Mutating a nanobody against a DUF559 domain-containing protein

The target, a DUF559 domain-containing protein: MAENNRYNKNLKPLAKSLRADSTKSEIRLWCELLNKRKLGYSFLRQRPIGNYIADFMCKELMLVIEVDGYSHRFKTEEDAVRDKALAELGFTVFRFTDSEVMNDLTNVQRTLEIWIAEKMEKKQ

The starting binder, a 116-residue nanobody: QLQLVESGGGLVQAGGSLRLSCTASGSHTSMGWFRQGPGKEREFVAYILFDRGTKYYADSVKGRFTISRDNAKNTLYLQMNSLKSEDTAVYYCAALDYSGYVRMVWGKGTRVTVSS

Structure prediction before any mutation:
């Protein structure tokens, strides 16, 4: 059985702490930008898609939004496999860091609005 | 990978004009400008969608700034007229990169200083 490369068991307490911080940023993104159709679309939290659970998903847009914590930089190859699998199902995937959500939410909002505008312009 | 390079920043007197340029290498379908003034968050300035040429402006720059694109040269412009001291900022070119998960990509910025 192949070991998960670069996983250091001494990082487990740190990774647990960072997942808790990621939960705070997920809550902020949900409450401030995504719930109650704030962007004009309905989002769902913790949605199963294939073999994965998406942080946020909008089916009308075929859009997945992931919020990546500190532990995420140890799993970049796993993310590429996940993102490719979601893309094969027709989803567009955005990834934002905890810092972007907590400290730069206006730019997160603008990024999403620009993408939505591009998608809608191509349909017309 | 999408790469963006800004130019054209400098020192200009209030009421003056300046034109910023951004060249892009890589595939992209829209581009725009953001800025970050001293002690402020990075803020939206202007954006253009390539498909229909739709343009968006922040309220603070409407009527003074014009975004445009030269498709043949793959260059984005921001014409800034009637400059004010509050326009002093580092200006960033930005575009969505689709080469993996979608993300905004930024240039390194070009500084604009408007003196009284």
């Amino acid at each position: 059985m192949a070991e998960n490369n670069r996983y250091n068991k001494n990082l487990k307490p740190l990774a647990k702490s960072l997942r808790a911080d990621s939960t705070k940023s997920e809550i902020r993104l949900w409450c401030e930008l995504l719930n109650k159709r704030k962007l004009g679309y309905s989002f769902l939290r913790q949605r199963p898609i294939g073999n994965y659970i998406a942080d946020f998903m909008c089916k009308e847009l075929m859009l997945v939004i992931e919020v990546d914590g500190y532990s995420h930089r140890f799993k970049t190859e796993e993310d590429a496999v996940r993102d490719k699998a979601l893309a094969e199902l027709g989803f567009t995937v955005f990834r934002f860091t905890d810092s972007e959500v907590m400290n730069d939410l206006t730019n997160v909002q603008r990024t999403l609005e620009i993408w939505i505008a591009e998608k809608m312009e191509k349909k017309q | 990978q999408l790469q963006l390079v800004e130019s054209g920043g400098g020192l200009v007197q209030a009421g003056g004009s300046l034109r910023l340029s951004c060249t892009a290498s890589g595939s992209h379908t829209s581009m725009g400008w953001f800025r970050q003034g001293p002690g402020k968050e990075r803020e939206f300035v202007a954006y253009i969608l390539f498909d229909r040429g739709t343009k968006y402006y922040a309220d603070s720059v409407k009527g003074r700034f014009t975004i445009s694109r030269d498709n043949a040269k793959n260059t984005l412009y921001l014409q800034m007229n009637s400059l004010k001291s509050e326009d002093t900022a580092v200006y960033y070119c930005a575009a969505l990169d689709y080469s993996g998960y979608v993300r905004m990509v930024w240039g390194k910025g070009t500084r604009v200083t408007v003196s009284s």

The site centres on a target helix that mixes hydrophobic Ile114, Trp115 and Ala117 with polar Asn107 and Thr111 and charged Arg110, Glu118, Glu121 and Lys122. It also includes the target strand from Val93 to Thr97. Residues are numbered sequentially along each chain, without an antibody numbering scheme.

All structures and binding outcomes here come from computation rather than experiment. Each design puts one mutation into the template, meaning the best binder so far, and is compared with it. A mutation carries forward only when its design becomes the new template.

Q: Does R52N tend to improve or spoil predicted binding to the target?

A: It spoils it badly. The binder's Arg52 lies against target Glu121 and Gln124 and hydrogen-bonds to the Gln124 backbone. With asparagine, no reliable bound arrangement emerges. The shorter, uncharged side chain probably lacks the reach or positive charge that suits this acidic end of the helix.

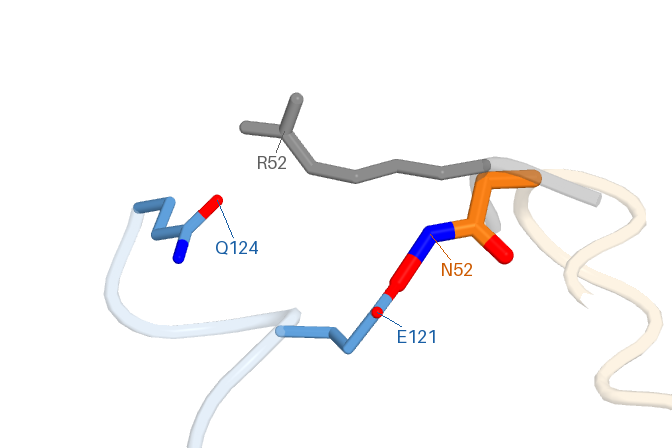
R52N near target Glu121 and Gln124, with the old side chain in gray, the new one in orange and target residues in blue. In every panel, a dashed line is a polar contact in that particular model; the text goes by what most predictions agree on, which may be fewer bonds.

Q: Is L96T expected to make the nanobody less effective at binding?

A: Yes, far less effective in the prediction. The binder's Leu96 nestles against target Ile114 and Trp115, whereas the threonine design cannot be placed on the target with confidence. Threonine is shorter and partly polar, so it likely covers this hydrophobic patch poorly.

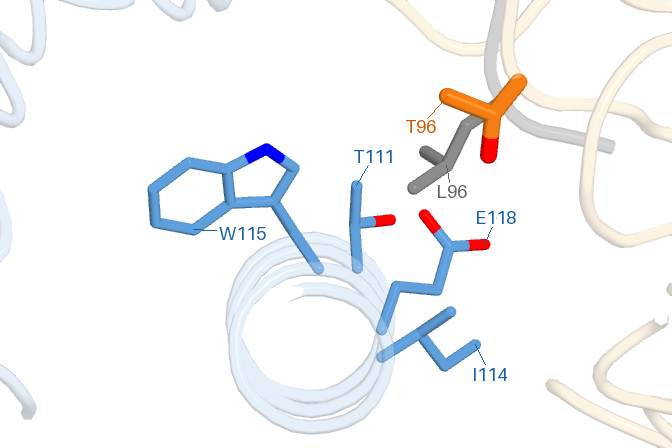
L96T with target Thr111, Ile114, Trp115 and Glu118.

Q: Is S30K a neutral change as far as modelled binding goes?

A: No, it is highly detrimental. The binder's Ser30 sits against target Glu118 and hydrogen-bonds to it. Lysine might seem a natural partner for glutamate, yet this design has no dependable bound structure. A plausible reason is that a long side chain cannot fit where serine does, whatever its charge.

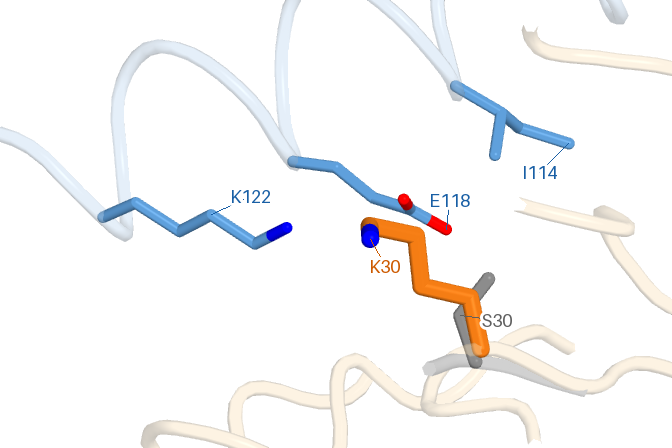
S30K laid onto the template's pose, with target Ile114, Glu118 and Lys122.

Q: What is the verdict on L49N: a help, a hindrance, or neither?

A: A major hindrance to predicted binding. The binder's Leu49 rests on target Ala117, Glu118 and Glu121, and with asparagine the binder's placement becomes uncertain. Glutamates have nonpolar stems beneath their charged tips, and leucine probably covers those stems and the alanine better than a polar amide can.

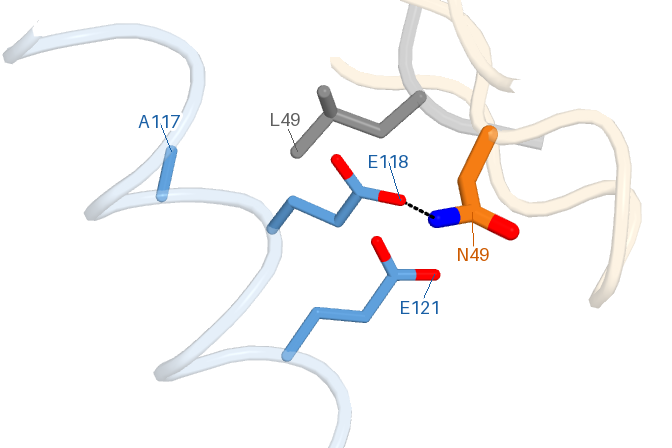
L49N with target Ala117, Glu118 and Glu121.

Q: Would V102P be considered an affinity-maturing change?

A: Yes, predicted affinity rises, and this design becomes the template. The binder's Val102 touches target Thr92 and Phe94 and shares a main-chain hydrogen bond with Val93. Proline, which has no backbone NH, keeps only the Phe94 contact. However, binder Tyr101 gains hydrogen bonds to target Asp83 and Arg95, and binder Leu96 reaches target Thr111, while binder Phe34 leaves target Arg110. Proline's rigid ring may hold the loop in a shape that serves its neighbours better.

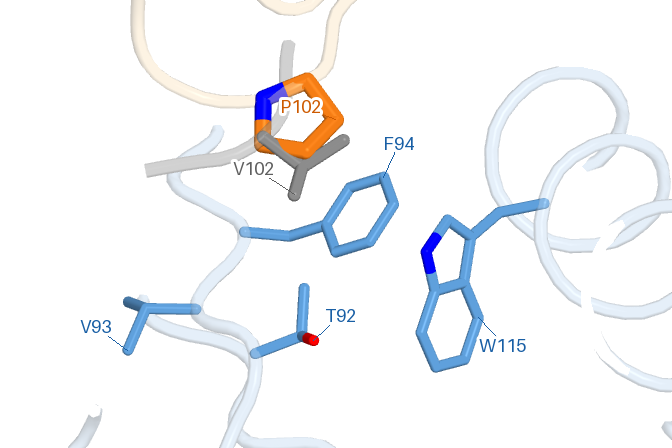
V102P with target Thr92, Val93, Phe94 and Trp115.

Q: Does G53N tend to strengthen or weaken computed binding?

A: It seems to do neither, so the template keeps glycine. Both glycine and asparagine at binder position 53 only graze target Glu121, and the added amide apparently finds no useful partner.

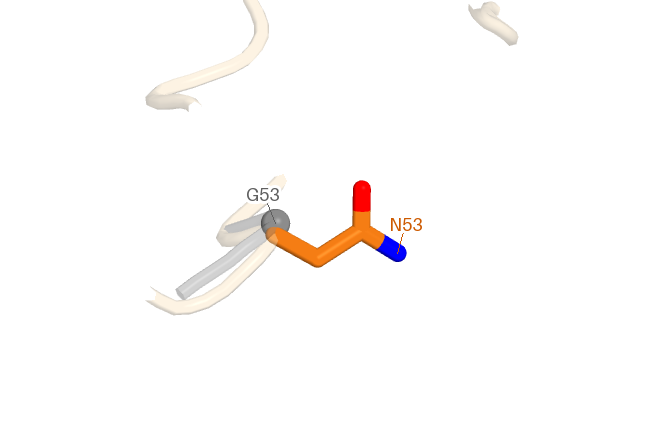
G53N, with no target residue near enough to be drawn.

Q: Does T29N render the binder less effective?

A: No, it is predicted to be more effective, and T29N joins V102P in the template. The binder's Thr29 hydrogen-bonds to target Glu118, while asparagine merely brushes Glu118 and Lys122, so the local contacts do not explain the gain. Elsewhere, binder Asp51 now meets target Lys122 and binder Trp106 meets target Arg110, which suggests a favorable shift in how the nanobody sits.

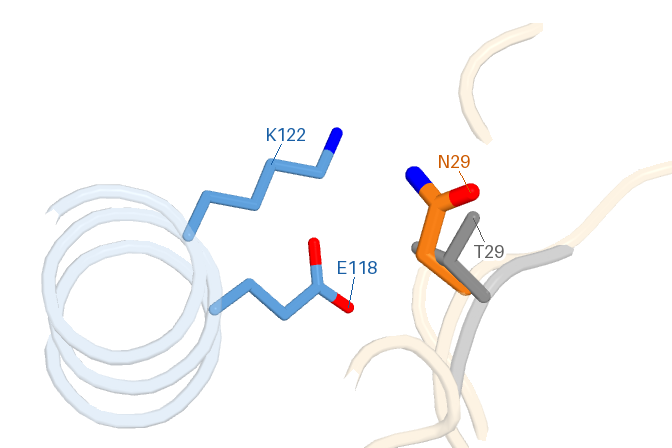
T29N with target Glu118 and Lys122.

Q: Is L96F neutral for binding?

A: No, it is predicted to be very detrimental. At binder position 96, phenylalanine retains leucine's contacts with target Thr111, Ile114 and Trp115 and adds Phe94. Among other shifts, however, the backbones of binder Gly53 and Thr54 lose their hydrogen bonds to target Glu121. The larger ring may push the binder out of position, so that extra contact here costs good geometry elsewhere.

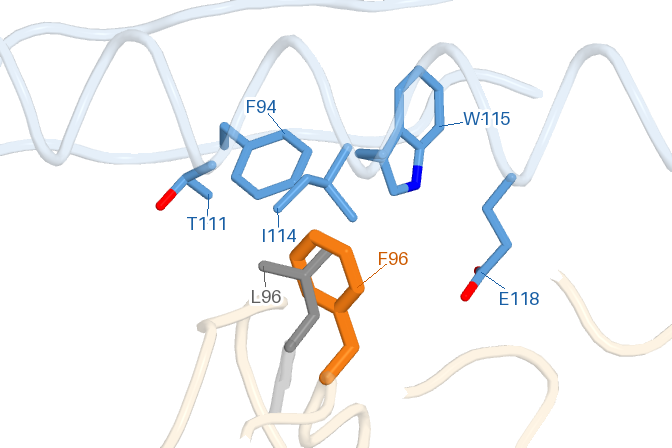
L96F with target Phe94, Thr111, Ile114, Trp115 and Glu118.

Q: Is G53I a help, a hindrance, or neither for modelled binding?

A: A severe hindrance. In this template, the backbone of binder Gly53 hydrogen-bonds to target Glu121. Isoleucine makes no lasting contact, and the backbones of binder Arg52 and Arg42 lose their bonds to target Glu121 and Arg110, respectively. Since asparagine is tolerated in the earlier template, the trouble may lie in isoleucine's branching close to the backbone, which restricts the turns a loop can make.

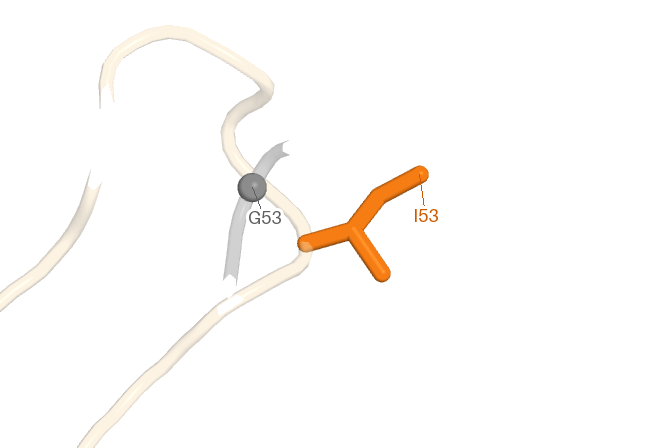
G53I, with the old binder laid onto the new pose and no target residue near enough to be drawn.

Q: Would D51S count as affinity maturation?

A: No, computed affinity stays flat. The binder's Asp51 touches target Lys122 and bonds through its backbone to target Glu121, whose negative charge lies close to its own. Serine removes that repulsion, keeps the bond, and leans on Glu121 instead of Lys122. The gains and losses may cancel.

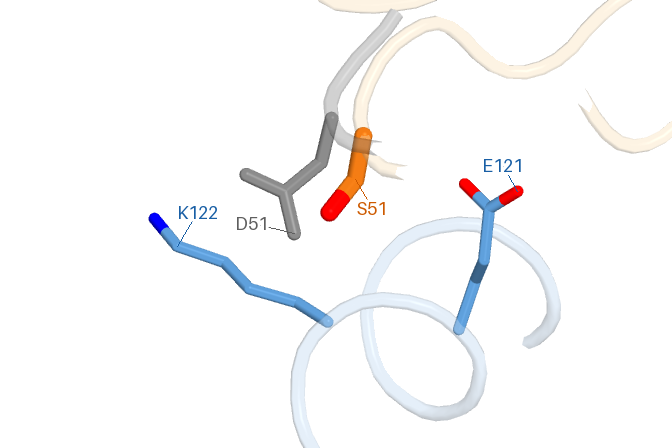
D51S with target Glu121 and Lys122.

Q: Does Y101F tend to improve or spoil predicted binding?

A: It appears to do neither. The binder's Tyr101 contacts target Asp83, Val93 and Arg95, with hydrogen bonds to Asp83 and Arg95. Phenylalanine, lacking the hydroxyl, retains only the packing against Arg95. Losses elsewhere include the salt bridge from binder Arg103 to target Glu100. The ring may supply most of what matters here, since polar bonds must compete with water.

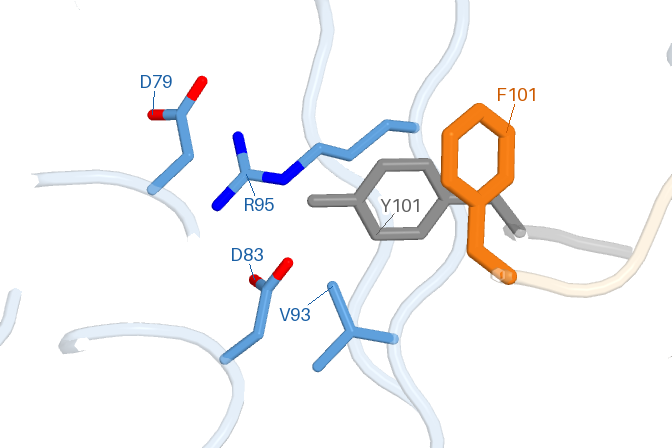
Y101F with target Asp79, Asp83, Val93 and Arg95.

Q: Does Y56R make the nanobody less effective at binding the target?

A: No, it is modelled as about equally effective. Tyrosine and arginine at binder position 56 both just skim target Ala117, as would suit a position on the rim. Binder Met104 loses contact with target Asn107 and Thr111, at no evident net cost.

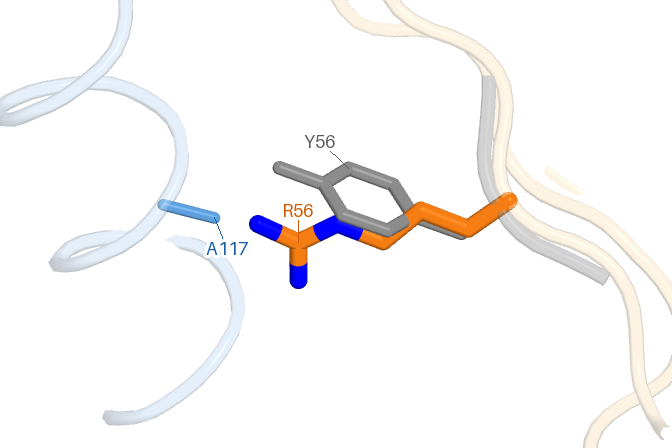
Y56R with target Ala117.

Q: Is D51A a neutral change for predicted binding?

A: Yes, essentially neutral. Alanine at binder position 51 gives up aspartate's charge and its contact with target Lys122, but preserves the backbone hydrogen bond to target Glu121. As with serine, the main chain seems to matter more than the side chain.

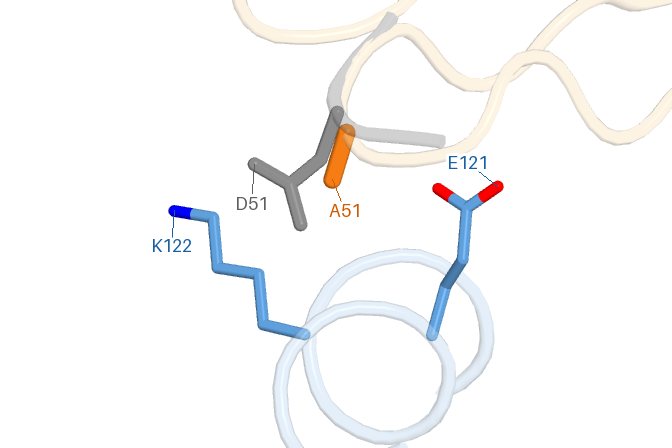
D51A with target Glu121 and Lys122.

Q: What is the verdict on L96Y: does it help, hinder, or do neither?

A: It greatly hinders predicted binding. The binder's Leu96 fits against target Thr111, Ile114 and Trp115, but tyrosine yields no trustworthy complex. With threonine and both aromatic replacements faring so poorly, this patch appears to select for leucine's size and shape as well as its hydrophobicity.

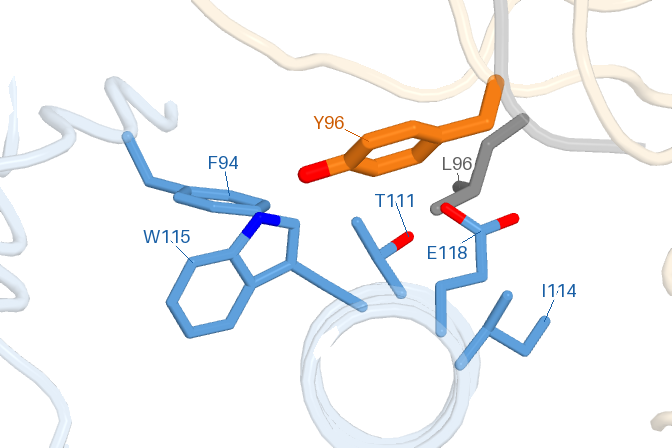
L96Y with target Phe94, Thr111, Ile114, Trp115 and Glu118.

Q: Would D51Y be considered an affinity-maturing mutation?

A: No, expected affinity stays about level. Tyrosine at binder position 51 keeps aspartate's backbone bond to target Glu121 and lies against both Glu121 and Lys122, while binder Tyr101 slips off target Val93. Even a large ring is accommodated, which suggests ample room here.

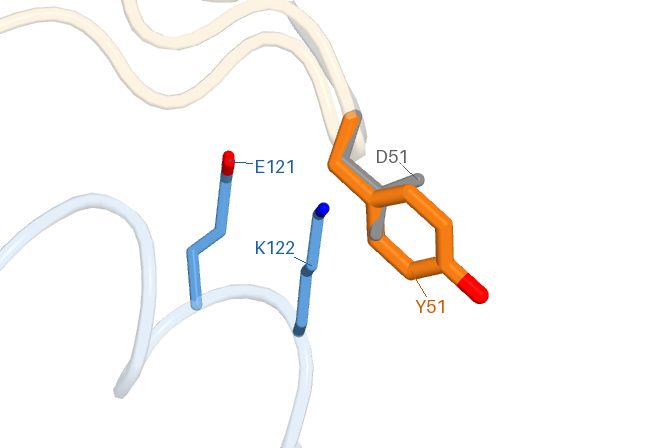
D51Y with target Glu121 and Lys122.

Q: Does R52K tend to improve or spoil modelled binding?

A: Neither, it seems, and the template keeps arginine. Lysine at binder position 52 preserves the packing against target Glu121 and Gln124 and the bond from its own backbone to Glu121, but lacks arginine's bonds to the target backbone. Set beside asparagine's poor showing, this suggests that length, positive charge or both matter more than those particular bonds.

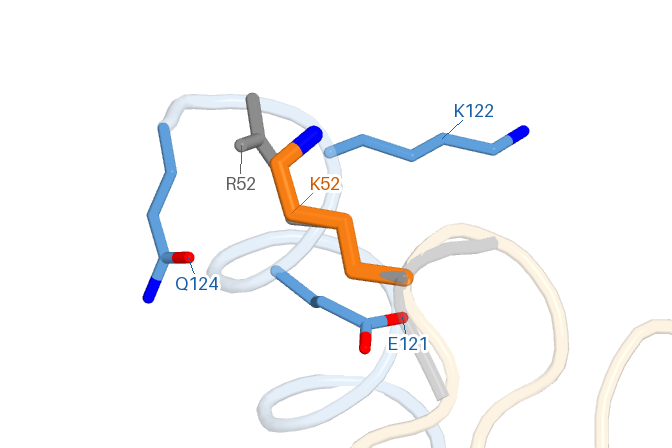
R52K with target Glu121, Lys122 and Gln124.

Q: Does M104L render the binder less effective?

A: No, it is predicted to be more effective, and this design becomes the template. The binder's Met104 lies against target Asn107, Thr111 and Ile114. Leucine packs against target Arg110, Thr111 and Ile114, and its backbone hydrogen-bonds to Asn107 and Thr111. The more compact side chain may let the loop settle closer to the helix.

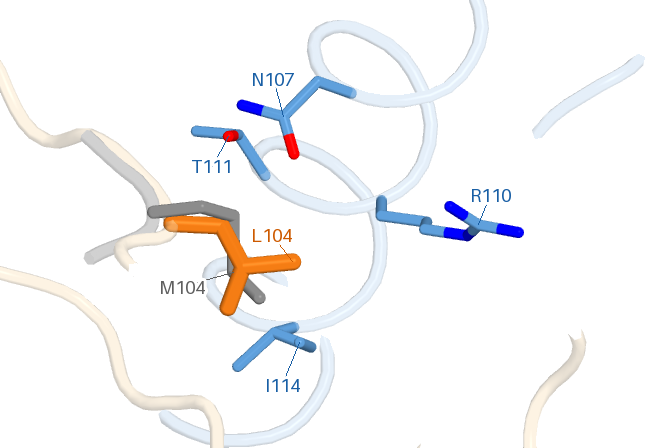
M104L with target Asn107, Arg110, Thr111 and Ile114.

The best design overall combines T29N, V102P and M104L. It is predicted to bind far better than the starting nanobody, and its interface is modelled with confidence.

Its sequence: QLQLVESGGGLVQAGGSLRLSCTASGSHNSMGWFRQGPGKEREFVAYILFDRGTKYYADSVKGRFTISRDNAKNTLYLQMNSLKSEDTAVYYCAALDYSGYPRLVWGKGTRVTVSS

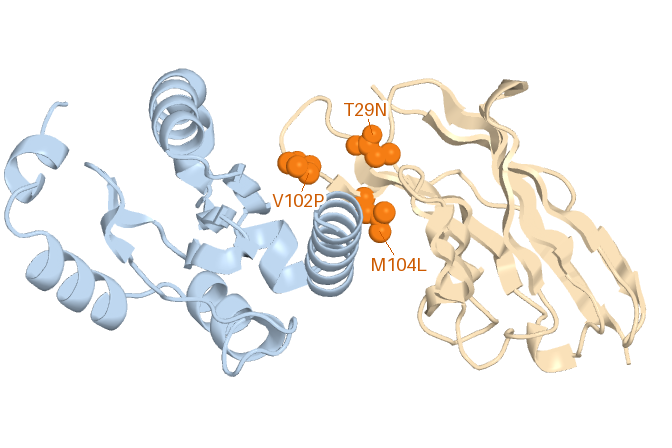
The whole final complex, with the target in pale blue, the binder in pale orange and the side chains changed by T29N, V102P and M104L as orange spheres.

Against this target, the predictions favor medium-sized aliphatic side chains along the helix: binder Leu96 on target Thr111, Ile114 and Trp115, binder Leu104 on target Arg110, Thr111 and Ile114, and binder Leu49 on target Ala117 and Glu121. Beside the target strand, they favor binder Pro102 against target Phe94, and accept either tyrosine or phenylalanine at binder position 101 against target Arg95.

The target's glutamates appear to want well-placed hydrogen bonds. Target Glu118 pairs with binder Ser30 and Tyr98, while target Glu121 is held by the backbone of binder residues 51 to 54. In that loop, the predictions favor a long, positive side chain at 52 and glycine at 53, where asparagine may also serve. Binder positions 51 and 56 tolerate the replacements tried, and asparagine is preferred to threonine at 29 despite making little contact.

The changes to avoid in the binder, according to the predictions, are short polar residues at 49, 52 or 96, aromatic rings at 96, a long side chain such as lysine at 30, and a branched one such as isoleucine at 53.